The target was a phosphoglycolate phosphatase from Oscillospiraceae: MQKDGILFDLDGTLWDAAARVVESWNLTLRHFPEVGPITEAQMKGVMGKTLPKIGEALFTGVPVARAHEIVARCCDEENAYLERTGGTLYPGLEETLATLSARWPLYVVSNCQEGYIEAFYAAHGLGHYFAGSENAGHTGLPKWDNISLVARREGLSRVLYVGDTEMDCDAAHRAGVPFIHARYGFGRAPEADYTIDALAELPALVARIWA

The starting design was a helical minibinder of 76 residues: MSIFAKRTDEEVEALIEEAMKNPELRELLERAREAAKDPGKRGLLSIIIMMLRRVGDNLGIYEDAQAIFIYIMRKA

Here is the predicted structure of the unmutated complex.
């Protein structure tokens, strides 16, 4: 028997939370005067990276260990913030999830901290469309390994990963999974197997891939 | 599915001692052990463990880093 599943990145693929994340982080960063406030442009430039890499990229003026401490604090505080504020869903998200989930189980796999995916679900009422999720904060694993973990844990025969950056593409390919690039997101992925310009394109595309 | 290495506590402790000889791994391990003592630093511990895996992968010892990660999380 064959079970096929679609795995999604979160930031830059399902929602754009960069503005709200920056608001939350800048509130937290008031307690860390050794670093300046961050901008939305800076955040979009790092979204999707692992938490240590985000800290290292944004907080270059402090020792790496300190950058990690600052990122940890920001992440601890932002989950509740985003649960209250939500992010900006990409157009057609709920309709796309409803159409896809009628045929295939859906999952979120993200480099985020524990609790971040749950904040997305709670803020927008979308969790019931997903059969499961995994994140780097929970497992400590790189994205490619979390993709593999979810595929094995869920017994998936065929897997597609939908994301928005070159890092997402690299992770999918390392896991042996075809990558669908959401060109509307934050980054480029020239090695992507497929592309979409809008979420609404996914149902027809996946039906063709798995025909 | 389990991604955890099949190792005894004694085997993992030996891996940690060997890893402590590498300055980058030693620093990460010392930070992880200190963070593990404080429940309020679980987020920081998670970040340090992600770094431990990245260094282990770069050194071609991913399975050793994974076993060490599992051990530290279980003991925290």
């Amino acid at each position: 028997m064959q079970k096929d599943g679609i795995l999604f990145d979160l930031d830059g693929t399902l929602w754009d939370a960069a503005a709200r994340v920056v608001e939350s982080w800048n509130l937290t960063l008031r307690h860390f005067p050794e670093v300046g406030p961050i901008t939305e442009a800076q955040m979009k430039g790092v979204m999707g990276k692992t938490l240590p890499k985000i800290g290292e990229a944004l907080f270059t003026g402090v020792p790496v260990a300190r950058a990690h401490e600052i990122v940890a604090r920001c992440c601890d505080e932002e989950n509740a913030y985003l649960e209250r504020t939500g992010g900006t869903l990409y157009p057609g998200l709920e309709e796309t999830l409803a159409t896809l989930s009628a045929r295939w189980p859906l999952y979120v796999v993200s480099n985020c901290q524990e609790g971040y995916i749950e904040a997305f679900y709670a803020a927008h009422g979308l969790g019931h469309y997903f059969a499961g999720s995994e994140n780097a904060g929970h497992t400590g694993l790189p994205k490619w390994d979390n993709i593999s973990l979810v595929a094995r844990r869920e017994g998936l025969s065929r897997v597609l990963y939908v994301g928005d950056t070159e890092m997402d593409c690299d992770a999918a390919h390392r896991a042996g999974v075809p990558f669908i690039h959401a060109r509307y997101g934050f980054g480029r992925a020239p090695e992507a197997d497929y592309t979409i310009d809008a979420l609404a394109e996914l149902p027809a595309l996946v039906a063709r891939i798995w025909a | 599915m389990s991604i955890f290495a099949k190792r005894t506590d004694e085997e993992v402790e030996a891996l940690i001692e060997e890893a402590m000889k590498n300055p980058e791994l030693r620093e990460l391990l010392e930070r992880a052990r200190e963070a593990a003592k404080d429940p309020g630093k679980r987020g920081l511990l998670s970040i340090i463990i992600m770094m431990l895996r990245r260094v282990g992968d770069n050194l071609g010892i991913y399975e050793d880093a994974q076993a060490i990660f599992i051990y530290i999380m279980r003991k925290a």

The site on the target was mostly helical. It included nonpolar residues such as Leu51, Pro52, Val71 and Ala72, the polar or charged Lys53, His68 and Glu69, and a stretch of helix and loop from Ala136 to Asp145. The starting design could not be placed on the target with confidence.

All structures and changes in binding described here came from computation, not experiment. Each variant carried replacements in the binder and was compared with the parent, meaning the best design up to that point.

## Variant 1: position 47

Replacing isoleucine 47 with tryptophan, in the binder's third helix, was predicted to destabilize the complex. Tryptophan is much bulkier than isoleucine, but neither design had a reliable pose in which to look for crowding. The starting design remained the parent.

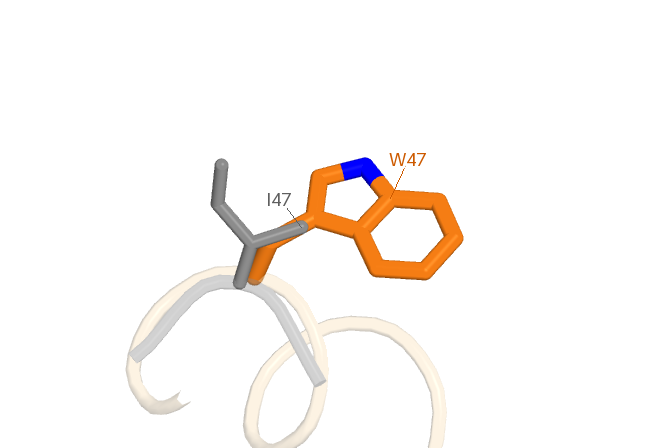
Isoleucine 47 to tryptophan, with the old binder laid onto the new pose, the old side chain gray and the new one orange; target residues, otherwise blue, are too distant to be drawn. The close-ups each come from a single predicted structure, whose polar contacts are dashed; the discussion ignores those that don't recur across predictions.

## Variant 2: position 47

Isoleucine 47 to glutamate was predicted to be damaging and was not kept. A charge took the place of a branched hydrocarbon, possibly costing useful nonpolar surface, though the binding mode was uncertain before and after.

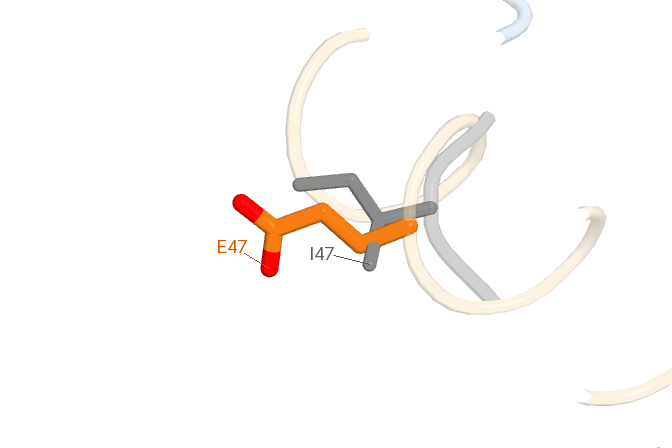
Isoleucine 47 to glutamate, with the old binder laid onto the new pose and no target residue near enough to draw.

## Variant 3: position 44

Leucine 44 to glutamate, a turn earlier in the third helix, was predicted to destabilize the complex. This made a hydrophobic position acidic, but no dependable contacts were available to explain the result. Leucine stayed.

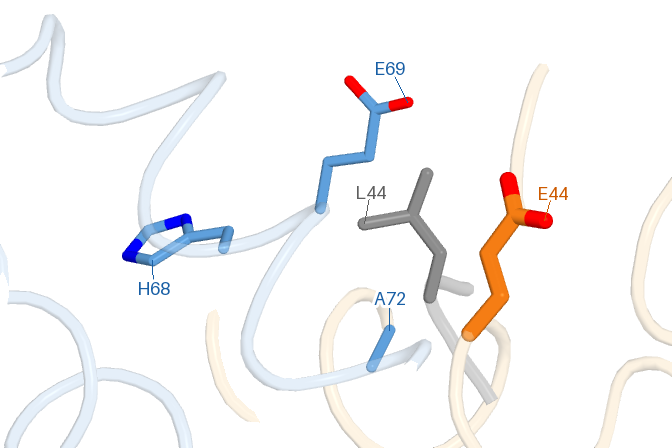
Leucine 44 to glutamate, beside target His68, Glu69 and Ala72.

## Variant 4: positions 44 and 46

Together, leucine 44 to asparagine and serine 46 to lysine were predicted to be damaging, and both were dropped. The third helix lost a nonpolar side chain and gained a long, positive one. Neither design docked convincingly, and the two effects could not be separated.

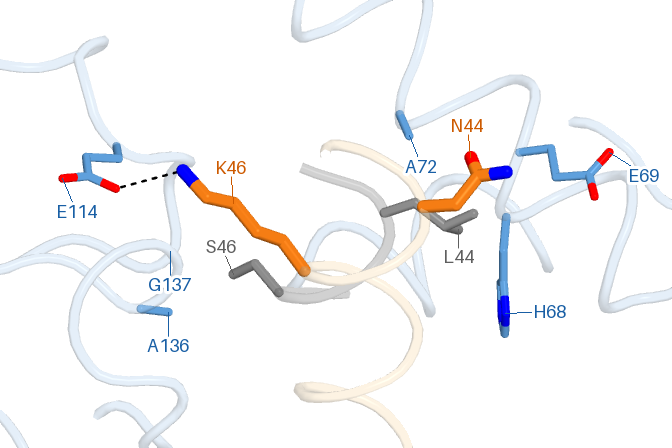
Leucine 44 to asparagine and serine 46 to lysine, with target His68, Glu69, Ala72, Glu114, Ala136 and Gly137.

## Variant 5: position 31

In the binder's second helix, arginine 31 to asparagine was predicted to destabilize the complex. Asparagine is shorter and neutral, so reach or charge may have mattered, but the poses were too uncertain to tell. The parent was unchanged.

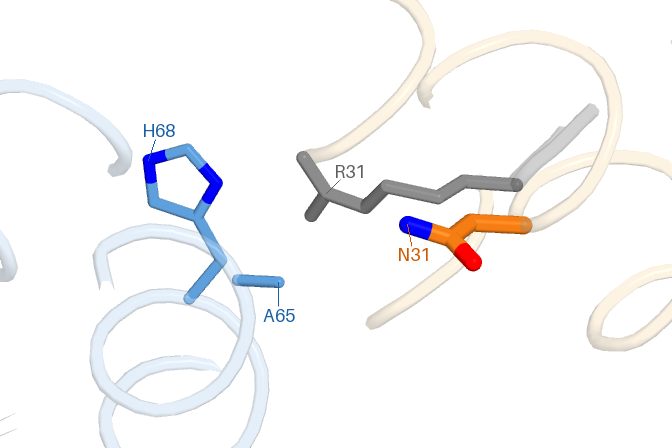
Arginine 31 to asparagine, near target Ala65 and His68.

## Variant 6: position 31

The charge reversal of arginine 31 to glutamate was predicted to be damaging and was set aside. With no trustworthy pose, contacts offered no explanation. Neutral asparagine had also fared poorly, suggesting that losing arginine was itself a cost.

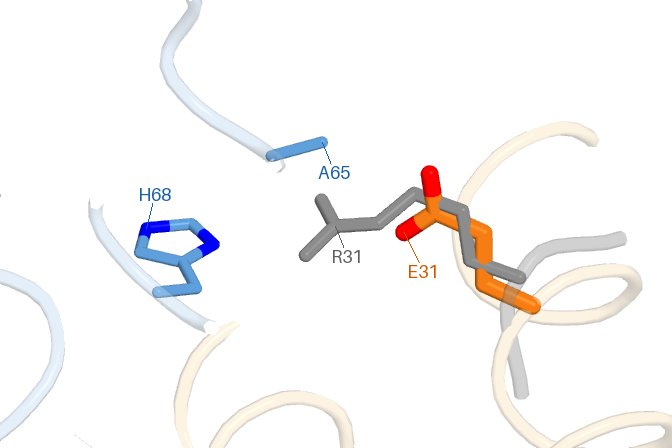
Arginine 31 to glutamate, with target Ala65 and His68.

## Variant 7: position 31

Changing arginine 31 to glutamine was predicted to destabilize the complex. A fairly long side chain that could donate hydrogen bonds was apparently no substitute for arginine, although the binder's placement stayed unresolved. Arginine was retained.

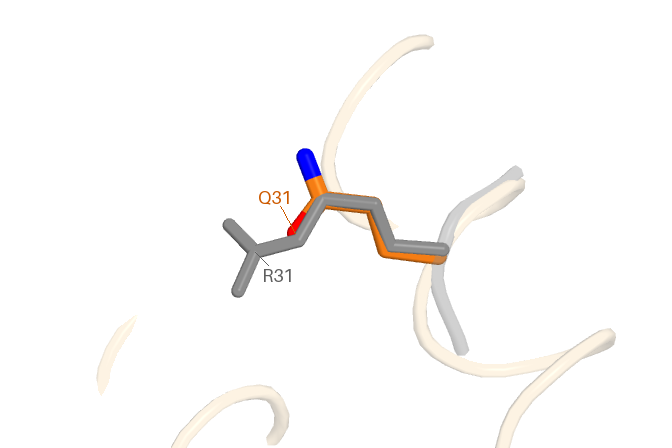
Arginine 31 to glutamine, with the old binder laid onto the new pose and no target residue within drawing distance.

## Variant 8: positions 47 and 55

The pairing of isoleucine 47 to valine with valine 55 to lysine was predicted to be damaging. The first trimmed one carbon from the third helix and the second added a charge to it. Either could have been responsible, and neither design had a well-defined interface. The starting design was still the parent.

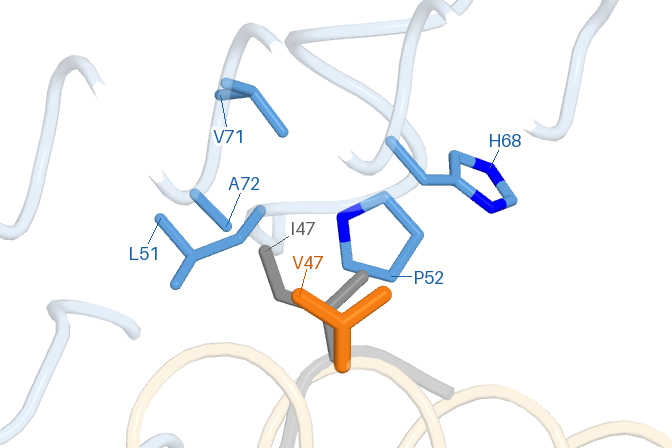
Isoleucine 47 to valine, among target Leu51, Pro52, His68, Val71 and Ala72.

## Variant 9: positions 50 and 69

Methionine 50 to glutamine, combined with phenylalanine 69 to valine, was predicted to stabilize the complex greatly. Unlike its parent, this variant adopted a confident pose. Binder Gln50, in the third helix, rested against target Pro52, Ala136 and Gly140, while binder Val69, in the fourth, made no consistent contact with the target.

An amide may suit this patch because small residues leave backbone accessible to polar groups. The valine could also have helped indirectly, through the binder's own packing, so neither replacement could be credited alone. Both were carried into the new parent.

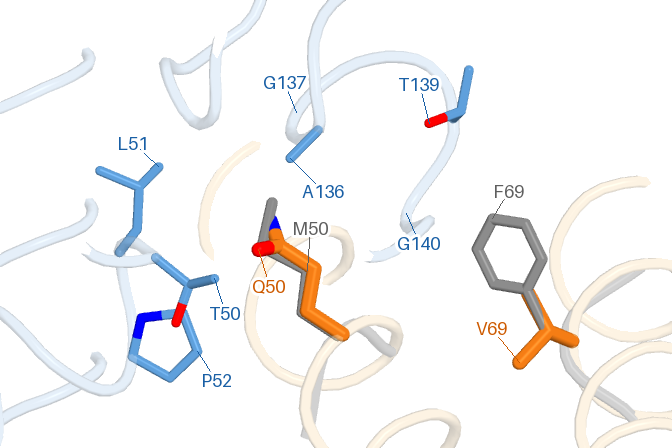
Methionine 50 to glutamine and phenylalanine 69 to valine, with target residues including Pro52, Ala136 and Gly140.

## Variant 10: positions 44 and 57

Leucine 44 to proline with aspartate 57 to alanine was predicted to be severely damaging. In the parent, binder Leu44 lay against target His68 and Glu69, and binder Asp57 only grazed target Trp144. The variant had no reliable pose and was discarded. Proline lacks a backbone amide hydrogen and may have distorted the third helix, although the alanine could have contributed.

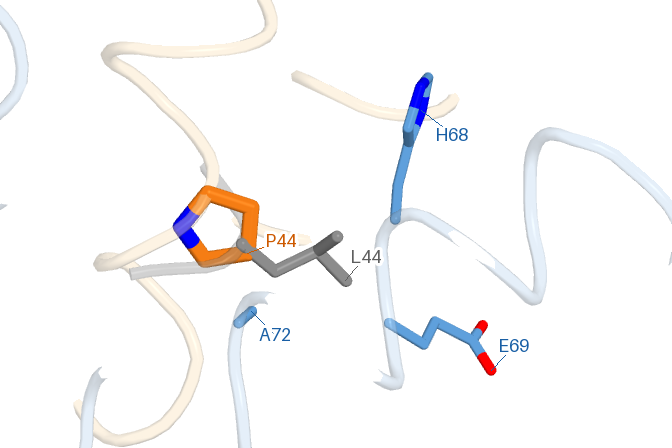
Leucine 44 to proline, shown with target His68, Glu69 and Ala72.

## Variant 11: positions 44 and 53

Leucine 44 to arginine and arginine 53 to serine were predicted to be tolerated together, with little net change. Binder Arg44 formed a salt bridge with target Glu69 in place of leucine's packing. Binder Ser53 hydrogen bonded to the backbone of target Gly140, whereas the arginine had leaned on target Pro142.

Other contacts shifted too: the backbone of binder Gly43 gained a hydrogen bond to target Asp76, while binder Arg31 lost its hold on target Ala65 and His68. Gains and losses may have cancelled. The parent stayed as it was.

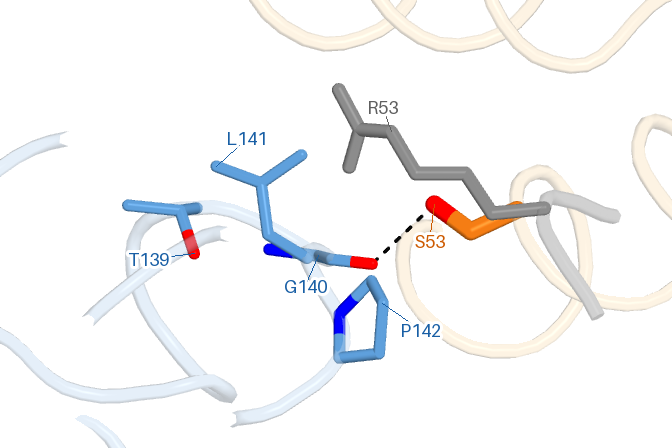
Arginine 53 to serine, beside target Thr139, Gly140, Leu141 and Pro142.

## Variant 12: position 31

Arginine 31 to tryptophan was predicted to destabilize the complex sharply. The arginine had touched target Ala65 and hydrogen bonded to target His68, whereas the variant could not be placed confidently. A rigid indole probably could not reproduce that long polar reach, a reading consistent with the shorter replacements here. The variant was dropped.

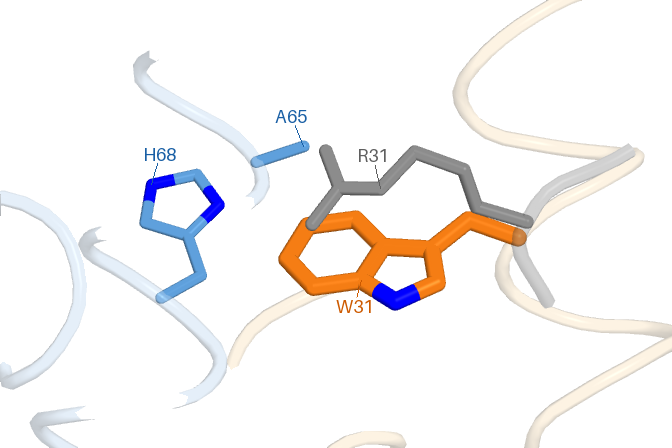
Arginine 31 to tryptophan, shown with target Ala65 and His68.

## Variant 13: position 51

In the third helix, methionine 51 to phenylalanine was predicted to be highly damaging and was not adopted. Methionine had packed against target His68, and with phenylalanine the binding mode became uncertain. There may have been too little room for a stiff aromatic ring.

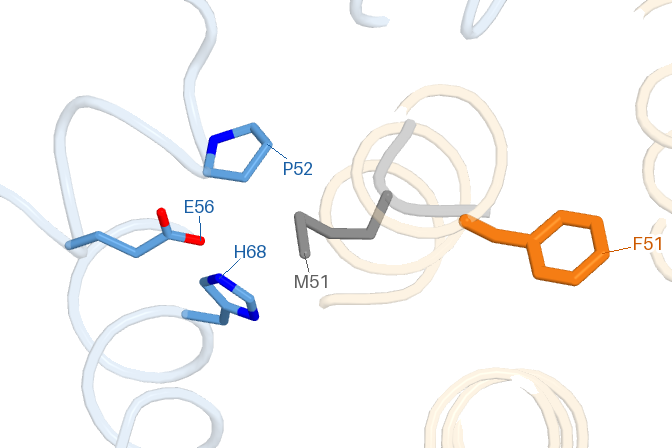
Methionine 51 to phenylalanine, with target Pro52, Glu56 and His68.

## Variant 14: position 54

Switching arginine 54 to glutamate, also in the third helix, was predicted to be strongly advantageous. The arginine had formed a salt bridge with target Glu56, but it had also pressed against the positively charged target Lys53. Glutamate made a salt bridge with that lysine instead.

Turning repulsion into attraction plausibly outweighed the loss of both the old bridge and the contact between binder Met51 and target His68. This variant became the parent.

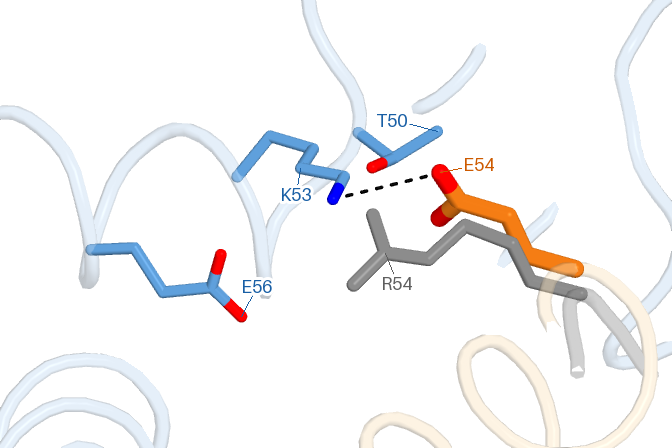
Arginine 54 to glutamate, near target Thr50, Lys53 and Glu56.

## Variant 15: positions 50 and 66

Glutamine 50 to arginine, together with glutamine 66 to serine, was predicted to destabilize the complex severely. Binder Gln50 had nestled among target Pro52, Ala136 and Gly140, while binder Gln66, in the fourth helix, had only brushed target Leu141 and Asp145. No dependable pose remained. A larger, charged residue at the closely packed position seemed the likelier cause, but it was not tested alone. Neither replacement was kept.

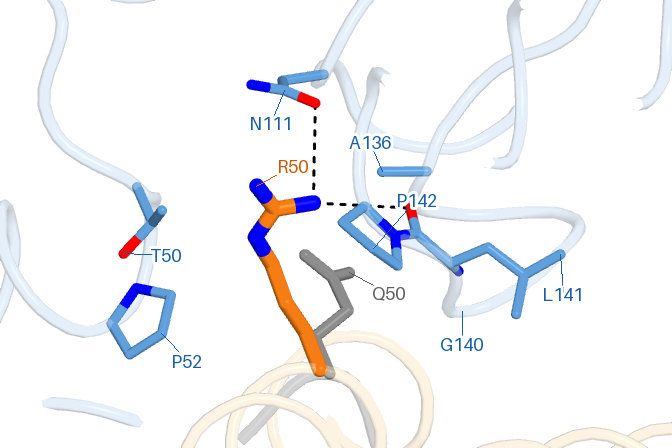
Glutamine 50 to arginine, with target residues including Pro52, Ala136 and Gly140.

## Variant 16: position 51

Shortening methionine 51 to alanine was predicted to stabilize the complex. In this parent the methionine contacted target Pro52, and alanine preserved that contact with just a methyl group. New packing appeared between binder Arg31 and target His68, and between binder Glu54 and target Lys53. Less bulk may have let the surfaces settle together, which would also fit the phenylalanine result. The variant took over as parent.

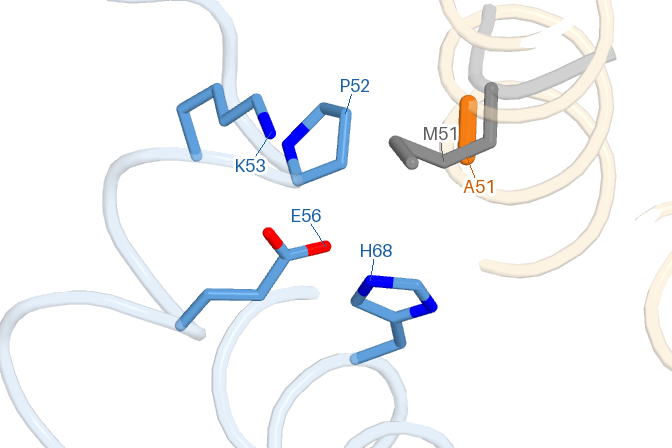
Methionine 51 to alanine, with target Pro52, Lys53, Glu56 and His68.

## Variant 17: position 43

Glycine 43 to threonine, early in the third helix, was predicted to leave the complex about as stable as before. Glycine had scarcely reached target Ala72, whereas threonine packed against it and hydrogen bonded to target Asp76. The contacts did not explain why this brought no benefit, and glycine was retained.

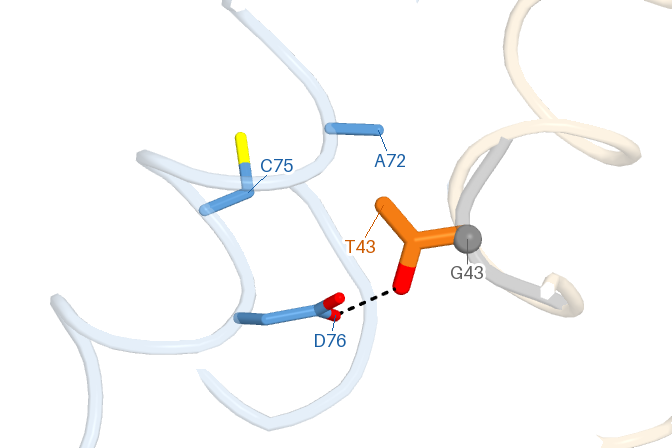
Glycine 43 to threonine, beside target Ala72, Cys75 and Asp76.

## Variant 18: position 49

Isoleucine 49 to leucine was predicted to be tolerated, without a clear advantage. Packing from this third-helix position onto target Gly140 faded to a light touch, and binder Arg53 lost its contacts with the same glycine. Binder Ile3 newly met target Leu149 and Arg152, and binder Phe4 met target Leu141, perhaps compensating. The replacement was not carried forward.

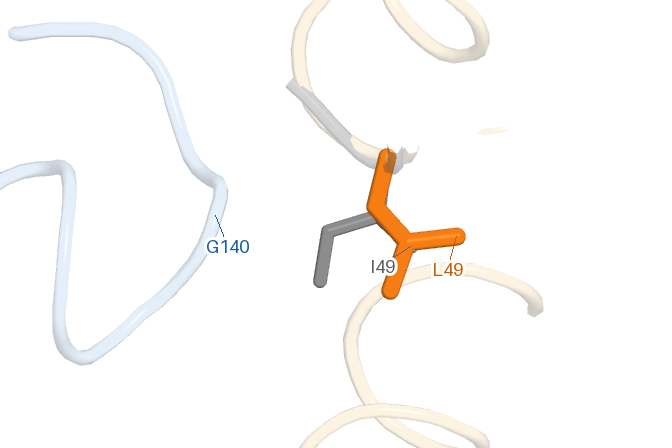
Isoleucine 49 to leucine, next to target Gly140.

## The resulting design

The best design overall was variant 16: MSIFAKRTDEEVEALIEEAMKNPELRELLERAREAAKDPGKRGLLSIIIQALREVGDNLGIYEDAQAIVIYIMRKA

It combined methionine 50 to glutamine, methionine 51 to alanine, arginine 54 to glutamate and phenylalanine 69 to valine. Its interface was modelled with confidence, and the complex was predicted to be far more stable than that of the starting design.

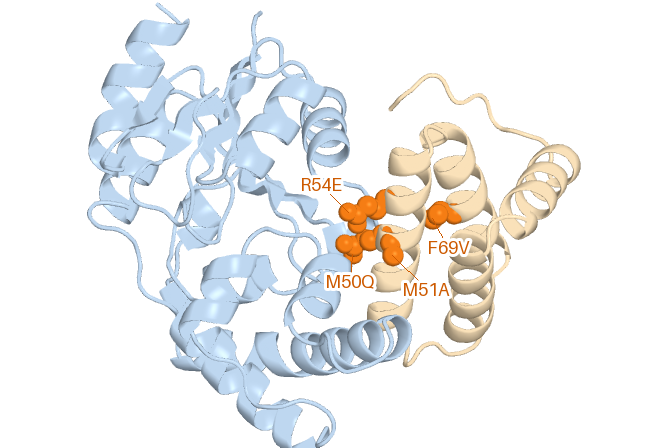
The whole final complex, with the target pale blue, the binder pale orange and side chains that differ from the start as orange spheres.

## What the predictions favored

The binder's third helix carried most of the modelled interface. Its Ile47 sat against target Leu51, Pro52, His68, Val71 and Ala72, with binder Leu44 alongside. Binder Ser46, Gln50 and Arg53 hydrogen bonded to the target backbone at Gly137, Ala136 and Gly140, respectively. Binder Arg42 and Asp57 formed salt bridges with target Glu114 and Arg174. From the neighboring helices, binder Arg31 engaged target Ala65 and His68, and binder Tyr62 lay against target Pro142 and Trp144 while hydrogen bonding to target Asp145.

On the binder, the predictions favored nonpolar isoleucine at 47, the long arginine at 31, a small side chain at 51, and glutamine at 50, tested only alongside valine at 69. They also favored an acid at 54 facing target Lys53, although the final model showed that pair as packing rather than a salt bridge. Leucine suited 44, where arginine was tolerated in company with serine at 53, and positions 43 and 49 each accepted a modest change.

The predictions argued against an aromatic ring at binder positions 31, 47 or 51, shorter polar residues at 31, an acid at 44 or 47, and a positive charge beside target Lys53. Proline at 44 and arginine at 50 also looked worth avoiding, though each was seen only as part of a pair.